# An antibody Fv against a helix-hairpin-helix protein

The target is a helix-hairpin-helix domain-containing protein from Bacillota, possibly a single domain of it: MTPPDESGPAAGAQGEPAEETAPPAPGDQAVEEEAASFRLDPNTASYEELQTLPGIGPVLAARIIEYRETMGKFRTIDDLLAVKGIGEKTLAKIRPYLVIKE

The starting design is an antibody Fv with heavy and light variable domains: VH: QVQLLQSGAELVRPGASVTLSCKASGYEFIFHATHWVKQTPVRGLDWIGAFLAIDDITASNQKVKGRAILTADKSSSTAYMELRSLTSEDSAVYYCTRQAFNGLLDVWGTGTTVTVSS VL: DVLMTQTPLSLPVSLGGQASISCRSSQSLLDSNGETKLEWYLQKPGQSPKLLIYKVSNRFSGVPDRFSGSGSGTDFTLKISRVETEDLGVYYCFQRLDGRHTFGGGTKLEIK

Predicted complex (target, then binder):
């Protein structure tokens, strides 16, 4: 019996460059407050949840997951800099939406 | 259909090197780490290491560090493991296996038997 | 390193009977996120390993409900009810806490 593939939409969409998005329009303060209410843990967030982060497309979401599942969990948010394609600029954009629990 | 097809059996002499291949099909190879697992009758399954093609990152068991070199050819969706300085203790069946996005090893290759004869 | 100890090494059972396989880790497998990445694999004779159970107790797709996993911390169990001939093979527990990957030594299930 062949196990099913857990790689749903990623199997067909992978290899695309990370999507670049503009900063939110007027109401940046409201967007920042909303983001704090729905923070994601990069150690447990799904492939789909990671792609809700600004600038995180299929490629970067896969890189985050592959790193944490193979190399071990992120201990601080700054540990995401170890993931290829996540630099200081990208980290600054996603940091308000992240939490590392415990 | 998601598959991992491994290279054929190898008969090698002690002290030599061997390179095993694992060709992936049916999925986006670079988005999924490829793991390598050794199997002997006495010890069962032993994890060797993994290669994350999307990042060119290797994780490996400290017992084989420096002797097992994990690489991939992204254009052919093929993972490789080179074993150097072979001894009779390296005689085993070697599997490659795919890591799904939830971390599970959900697809396994067919296995490659390596026999090191002195 | 996290050591994984399986018992028994060999387990003869009658068809239709029950089997219970123990797996014990040298340290707690509970991670800081409240998850326990403990898995069970079956290797049938002449085949590659196949995933049966993940996160202690979740059956992988297509795995019959006569397979059940349980445990926490350092002590884990795989139970097989109504054993069938297709269940023959070697069962391995596996842990991957914080990127450290360890298989247990295996338990060979044999029909008596």

Residues are numbered sequentially along each chain, not by an antibody convention. Binder residues are marked heavy-chain or light-chain throughout. All structures are predictions, and every outcome is computed from them rather than measured.

The site centres on a helical stretch of the target from Pro58 to Met71, with neighbouring loops. In the starting design, heavy-chain Phe31 and Phe101 cover a hydrophobic patch of target Tyr47, Val59, Ala62 and Ile65. CDR-H2 lies along target Arg63, Tyr67 and Met71, and heavy-chain Gln99 hydrogen-bonds to target Glu66 and Thr70. Light-chain Lys37 and Arg96 form salt bridges with target Glu69, while CDR-L1 reaches target Thr44 and Lys73.

## The heavy-chain loops on the target helix

A mutant with heavy-chain Phe31→Arg and His32→Lys ranks far lower than the starting design. Phe31 originally rests on target Val59 and Ala62, and His32 only grazes Glu66. The mutant has no reliable predicted pose, so its contacts are unknown. Placing a charge on a nonpolar patch is a plausible cost, but the two replacements cannot be separated. Neither is kept.

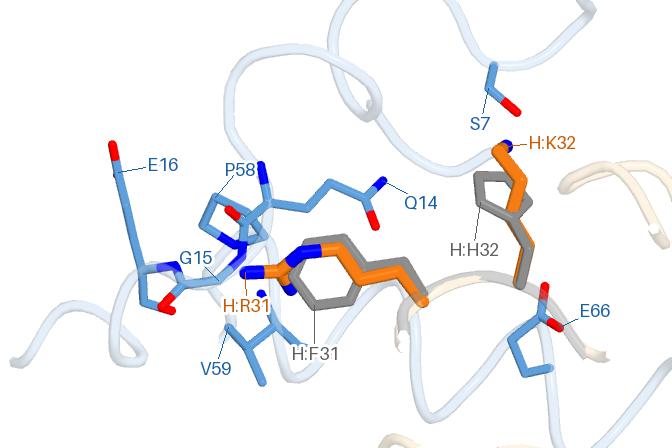
Heavy-chain Phe31→Arg and His32→Lys laid onto the earlier pose near target Pro58, Val59 and Glu66, with old side chains gray, new ones orange and target residues blue. Throughout, dashed lines are the polar contacts of just the one model drawn; the text counts only contacts that most of the models share.

With heavy-chain Asp55→Glu, the modelled interface improves greatly. The aspartate in CDR-H2 lies against target Arg63 and forms a salt bridge with it. Glutamate gives up that bridge but still contacts Arg63, and it also reaches Val83 and Lys84, hydrogen-bonding to the Lys84 backbone. Light-chain His101 gains contact with target Thr70 as well. The extra methylene probably lets the carboxylate reach the neighbouring loop in this pose. This mutant becomes the working design.

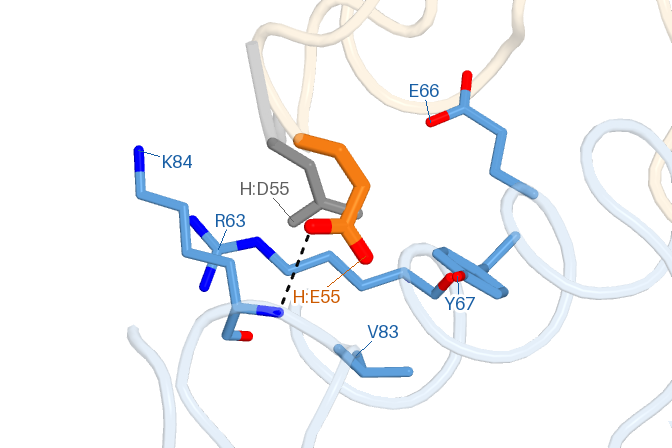
Heavy-chain Asp55→Glu beside target Arg63, Val83 and Lys84.

Combining heavy-chain Glu55→Asp with Gln99→Glu is expected to hurt severely. Glu55's contacts with the target's Lys84 loop and Gln99's hydrogen bond to target Thr70 give way to a model with no dependable pose. This mutant differs from the starting design, which has a defined pose, only at position 99 in CDR-H3. That points to the new glutamate, which would probably be repelled by target Glu66 and Glu69. The working design stands.

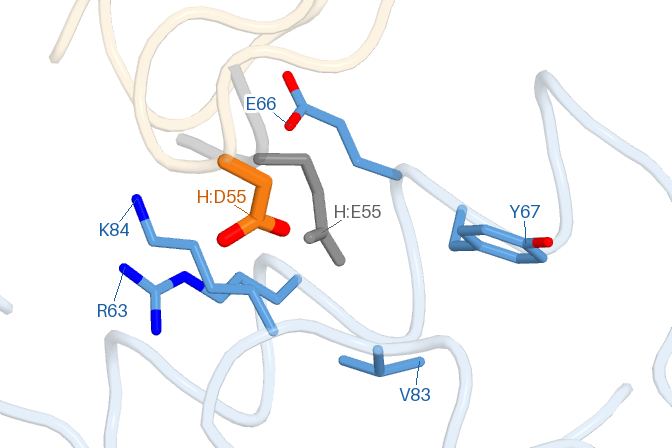
Heavy-chain Glu55→Asp laid onto the earlier pose, with target Arg63, Glu66, Val83 and Lys84.

## CDR-L1 and the polar contacts along the helix

The predicted effect of heavy-chain Ile30→Thr with light-chain Ser32→Arg is positive. Heavy-chain position 30 only brushes target Glu66 with either side chain. In CDR-L1, the serine's hydrogen bond to target Lys73 is exchanged for one from arginine to the backbone of Lys101, and neighbouring light-chain Asp31 gains a salt bridge with Lys73.

There are costs: heavy-chain Glu55 loses its hold on target Val83 and Lys84 and sits near the like-charged Glu66, and heavy-chain Ile54 loses a backbone hydrogen bond to target Arg63. The light-chain contacts are the likelier source of the gain, though neither replacement is tested alone. Both enter the working design.

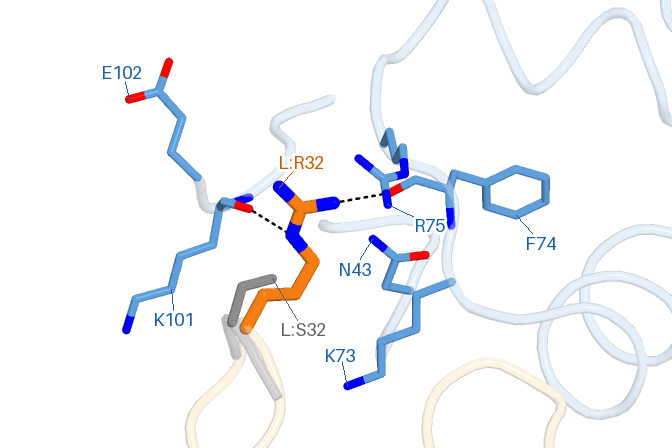
Light-chain Ser32→Arg near target Lys73, Arg75 and Lys101.

On this background, heavy-chain Glu55→Asp alone leaves the ranking about the same. The pose shifts, and the aspartate lies against target Arg63 where the glutamate sat close to Glu66. Heavy-chain Ile54 regains its backbone hydrogen bond to Arg63 and contacts Glu66, to which heavy-chain Gln99 also hydrogen-bonds. Glutamate's advantage thus seems to depend on context, perhaps because here it does not reach the Lys84 loop. Glu55 stays.

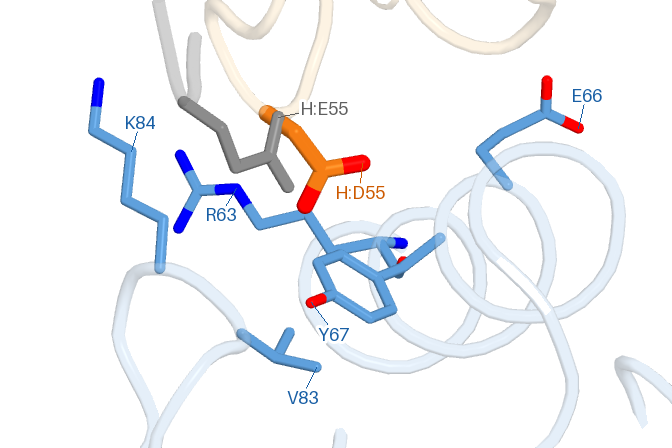
Heavy-chain Glu55→Asp among target Arg63, Glu66 and Tyr67.

When heavy-chain Gln99→Glu is paired with light-chain Glu35→Asn, the modelled interface deteriorates sharply. In the working design, Gln99 touches target Glu69 and hydrogen-bonds to Thr70 and the Glu66 backbone, while Glu35 forms a salt bridge with target Lys73. The mutant cannot be placed with confidence. Glutamate lacks glutamine's amide hydrogen-bond donor, and asparagine cannot form a salt bridge, so either may contribute. Both are discarded.

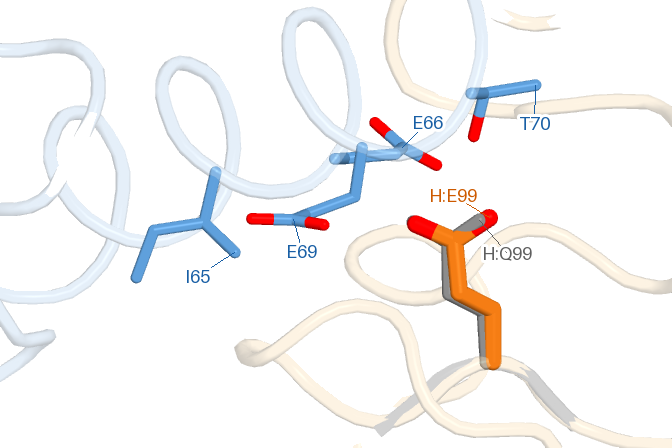
Heavy-chain Gln99→Glu laid onto the earlier pose beside target Glu66, Glu69 and Thr70.

## CDR-L3 at the end of the helix

Heavy-chain Glu28→Asp together with light-chain His101→Arg has an essentially neutral predicted effect. Heavy-chain position 28 makes no lasting target contact in either form. Arginine keeps the histidine's contact with target Thr70 and adds hydrogen bonds to the backbone of Glu69 and Thr70, a natural role for this side chain where carbonyls are exposed at a helix end. Heavy-chain Ile54 also gains contacts, and heavy-chain Glu55 moves clear of target Glu66. However, light-chain Lys37 loses its salt bridge with target Glu69, which may offset these gains. The pair is not adopted.

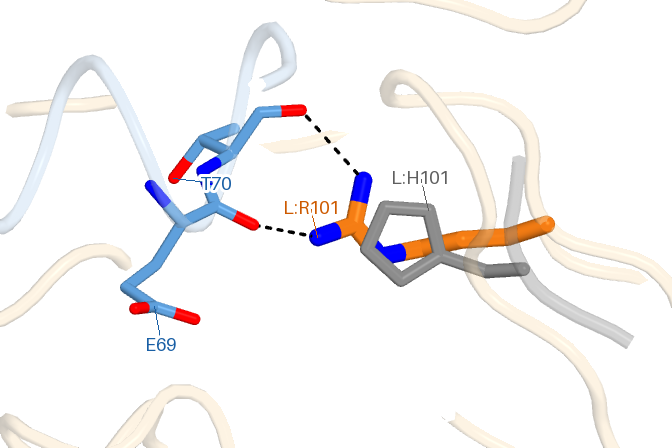
Light-chain His101→Arg at target Glu69 and Thr70.

A mutant carrying heavy-chain Ala53→Val and Ala100→Asn with light-chain Leu30→Val and His101→Arg ranks higher. Arg101 again bonds to the backbone of target Glu69 and Thr70, and the light-chain Lys37 salt bridge is again lost. Heavy-chain position 53 gives up a marginal contact with target Glu66, heavy-chain position 100 acquires one, and light-chain position 30 stays off the target. Heavy-chain Ile54 engages target Arg63 and Glu66, while heavy-chain Glu55 leaves Glu66 and returns to Val83.

Because the previous mutant shows much the same pattern without a gain, the contacts do not clearly explain this result. The other replacements may act through loop shape. All four are carried forward.

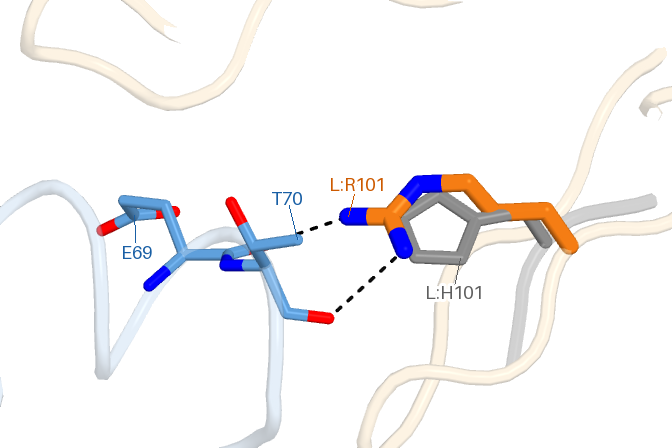
Light-chain His101→Arg with target Glu69 and Thr70.

## CDR-H2 and the hydrophobic patch

Heavy-chain Ile54→Asn makes little difference to the ranking. Isoleucine contacts target Val59, Arg63 and Glu66 and makes a backbone hydrogen bond to Arg63, whereas asparagine only rests against Arg63. Heavy-chain Glu55 also loses target Val83, and heavy-chain Gln99 loses its hydrogen bond to target Glu66, although heavy-chain Ala33 now lies against that residue. The thinner contacts carry no evident penalty, which suggests some tolerance at this position. Ile54 is retained.

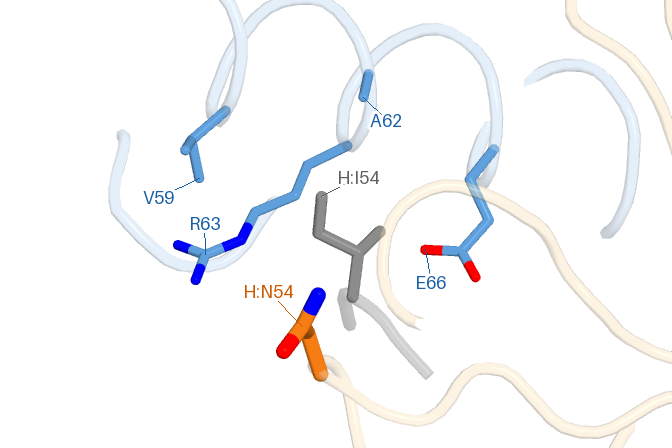
Heavy-chain Ile54→Asn facing target Val59, Ala62, Arg63 and Glu66.

For heavy-chain Glu55→Ala, Phe101→Leu and Asn102→Ile combined with light-chain Asp31→Arg, the predicted effect is strongly negative. No trustworthy pose emerges. In the working design, Glu55 bonds to the backbone of target Lys84, Phe101 covers target Tyr47, Ala62 and Ile65, Asn102 skims target Glu69, and Asp31 pairs with target Lys73. The mutant removes a carboxylate, shrinks a hydrophobic anchor and sets a positive charge against a lysine. Any of these could be responsible, and nothing is kept.

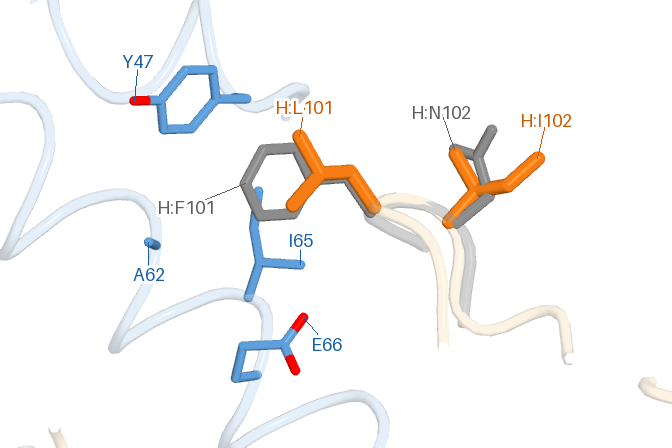
Heavy-chain Phe101→Leu and Asn102→Ile laid onto the earlier pose, with target Tyr47, Ala62, Ile65 and Glu66.

Heavy-chain Glu55→Trp, on its own, ranks far lower. Tryptophan keeps contact with target Arg63 and Val83, adds Tyr67 and Ala82, and hydrogen-bonds to the backbone of Arg63 instead of Lys84. The pose shifts, however, and heavy-chain Ile54 loses its contacts with target Val59 and Glu66 and its bond to Arg63. The bulky ring probably displaces the binder, and it offers no negative charge to this basic corner. More contacts at one residue need not mean a better modelled interface, and glutamate remains.

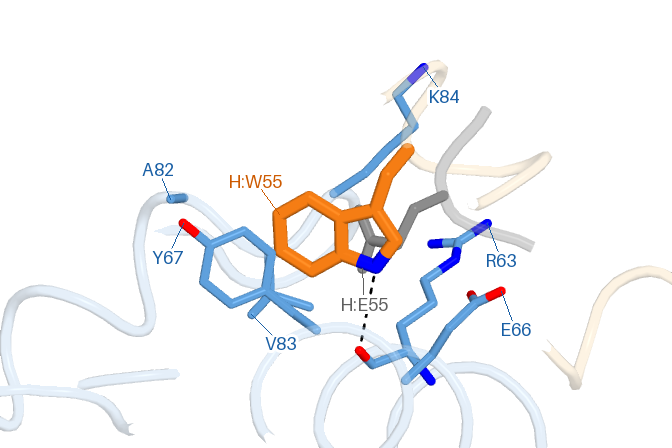
Heavy-chain Glu55→Trp among target Arg63, Tyr67, Ala82, Val83 and Lys84.

## Both flanks of the site

The modelled interface deteriorates greatly with heavy-chain Phe31→Met and Asp56→Glu plus light-chain Asp31→Ala and Arg101→Asn. Of the phenylalanine's partners, target Pro58, Val59 and Ala62, methionine touches only Ala62. Heavy-chain position 56 has no stable contact before or after. The new light-chain residues fall away from the target, giving up the Lys73 salt bridge and the backbone bonds to Glu69 and Thr70. The pose shifts, and heavy-chain Ile54 loses contacts too. The losses are spread too widely to blame one replacement, and the working design is unchanged.

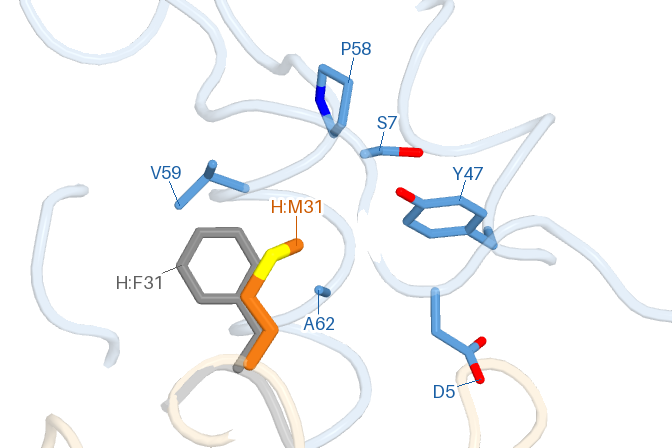
Heavy-chain Phe31→Met near target Pro58, Val59 and Ala62, with the old binder laid onto the new pose.

Light-chain Arg32→Ile is expected neither to help nor to hurt. Arginine lies against target Lys73 and Arg75 and bonds to the Lys101 backbone, while isoleucine lies against Lys73, Lys101 and Glu102. The charge and hydrogen bond therefore appear dispensable, perhaps because nonpolar contact with these long side chains serves equally well. Arg32 stays.

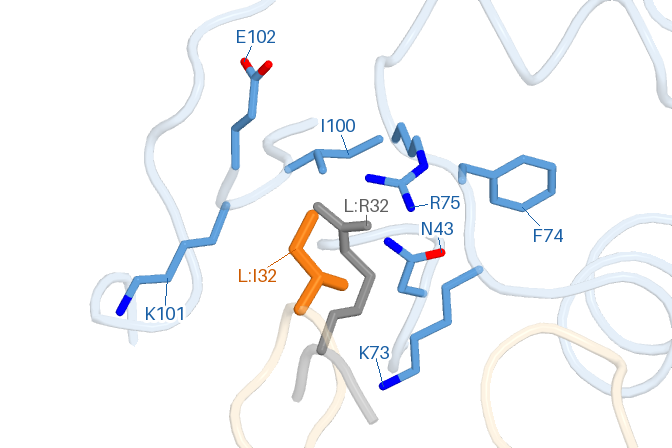
Light-chain Arg32→Ile beside target Lys73, Arg75, Lys101 and Glu102.

## CDR-H1 and CDR-H3 around Glu66

Pairing heavy-chain Phe31→Leu with Gln99→Glu has a large negative predicted effect. Phe31 covers target Pro58, Val59 and Ala62, and Gln99 bonds to target Glu66 and Thr70, but the mutant yields no convincing pose. This repeats the behaviour of the earlier Glu99 mutants and again fits charge repulsion, so it says little about leucine. Neither replacement is adopted.

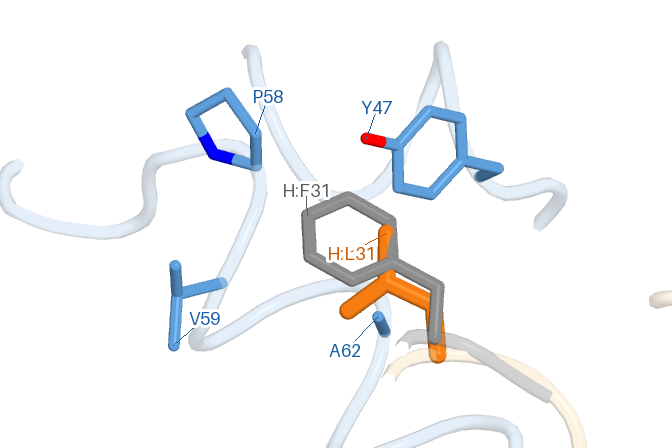
Heavy-chain Phe31→Leu laid onto the earlier pose, with target Tyr47, Pro58, Val59 and Ala62.

Heavy-chain Ala33→Tyr with Gln99→Tyr is expected to hurt badly. Ala33 sits close enough to target Glu66 to bond to it through its own backbone, and Gln99 meets Glu66, Glu69 and Thr70. The mutant's placement is too uncertain to give new contacts. Two aromatic rings probably crowd this close polar junction, though their separate effects are unknown. Both are dropped.

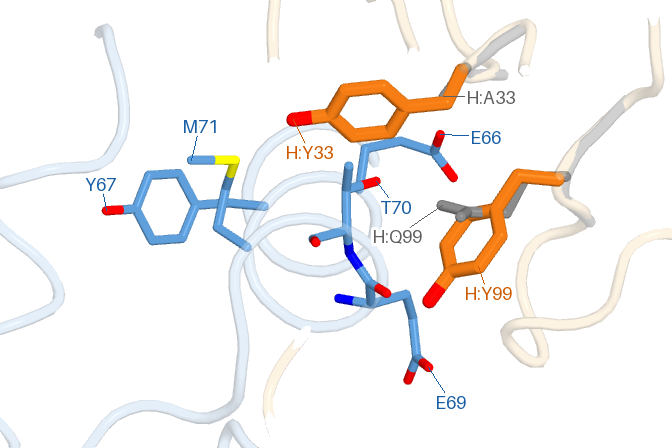
Heavy-chain Gln99→Tyr and Ala33→Tyr laid onto the earlier pose beside target Glu66, Glu69 and Thr70.

## The resulting design

The best design overall carries heavy-chain Ile30→Thr, Ala53→Val, Asp55→Glu and Ala100→Asn, with light-chain Leu30→Val, Ser32→Arg and His101→Arg. It ranks far higher than the starting design, and its interface is predicted with confidence.

Its sequence is: VH: QVQLLQSGAELVRPGASVTLSCKASGYEFTFHATHWVKQTPVRGLDWIGAFLVIEDITASNQKVKGRAILTADKSSSTAYMELRSLTSEDSAVYYCTRQNFNGLLDVWGTGTTVTVSS VL: DVLMTQTPLSLPVSLGGQASISCRSSQSLVDRNGETKLEWYLQKPGQSPKLLIYKVSNRFSGVPDRFSGSGSGTDFTLKISRVETEDLGVYYCFQRLDGRRTFGGGTKLEIK

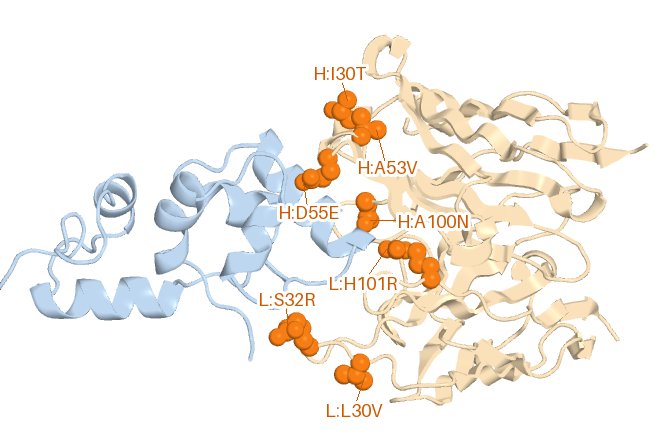
The whole final complex, with the target pale blue, the binder pale orange and side chains that differ from the start as orange spheres.

## What the target wants from a binder

The predictions favor keeping heavy-chain Phe31 and Phe101 on the target's hydrophobic patch around Ala62, although neither is tested alone. At the centre, they favor a small heavy-chain residue 33 and a neutral amide at heavy-chain 99, bonding to target Glu66 and Thr70. Heavy-chain 55 does best with an acidic side chain near target Arg63: glutamate can reach the Lys84 backbone, while aspartate matches it in one background. Heavy-chain Leu52 and Ile57 supply nonpolar contact along the rest of the helix.

The favored light chain complements the target's charges, with Asp31 and Glu35 at target Lys73, Arg96 at target Glu69, and Arg101 at the backbone of the helix end. Light-chain 32 accepts arginine or isoleucine, and heavy-chain 54 accepts isoleucine or asparagine.

The models argue most consistently against glutamate at heavy-chain 99, and directly against tryptophan at heavy-chain 55. On evidence from combined replacements only, they also disfavor bulky rings at heavy-chain 33 and 99, positive charges at heavy-chain 31 and 32, and removing the acidic partners of target Lys73.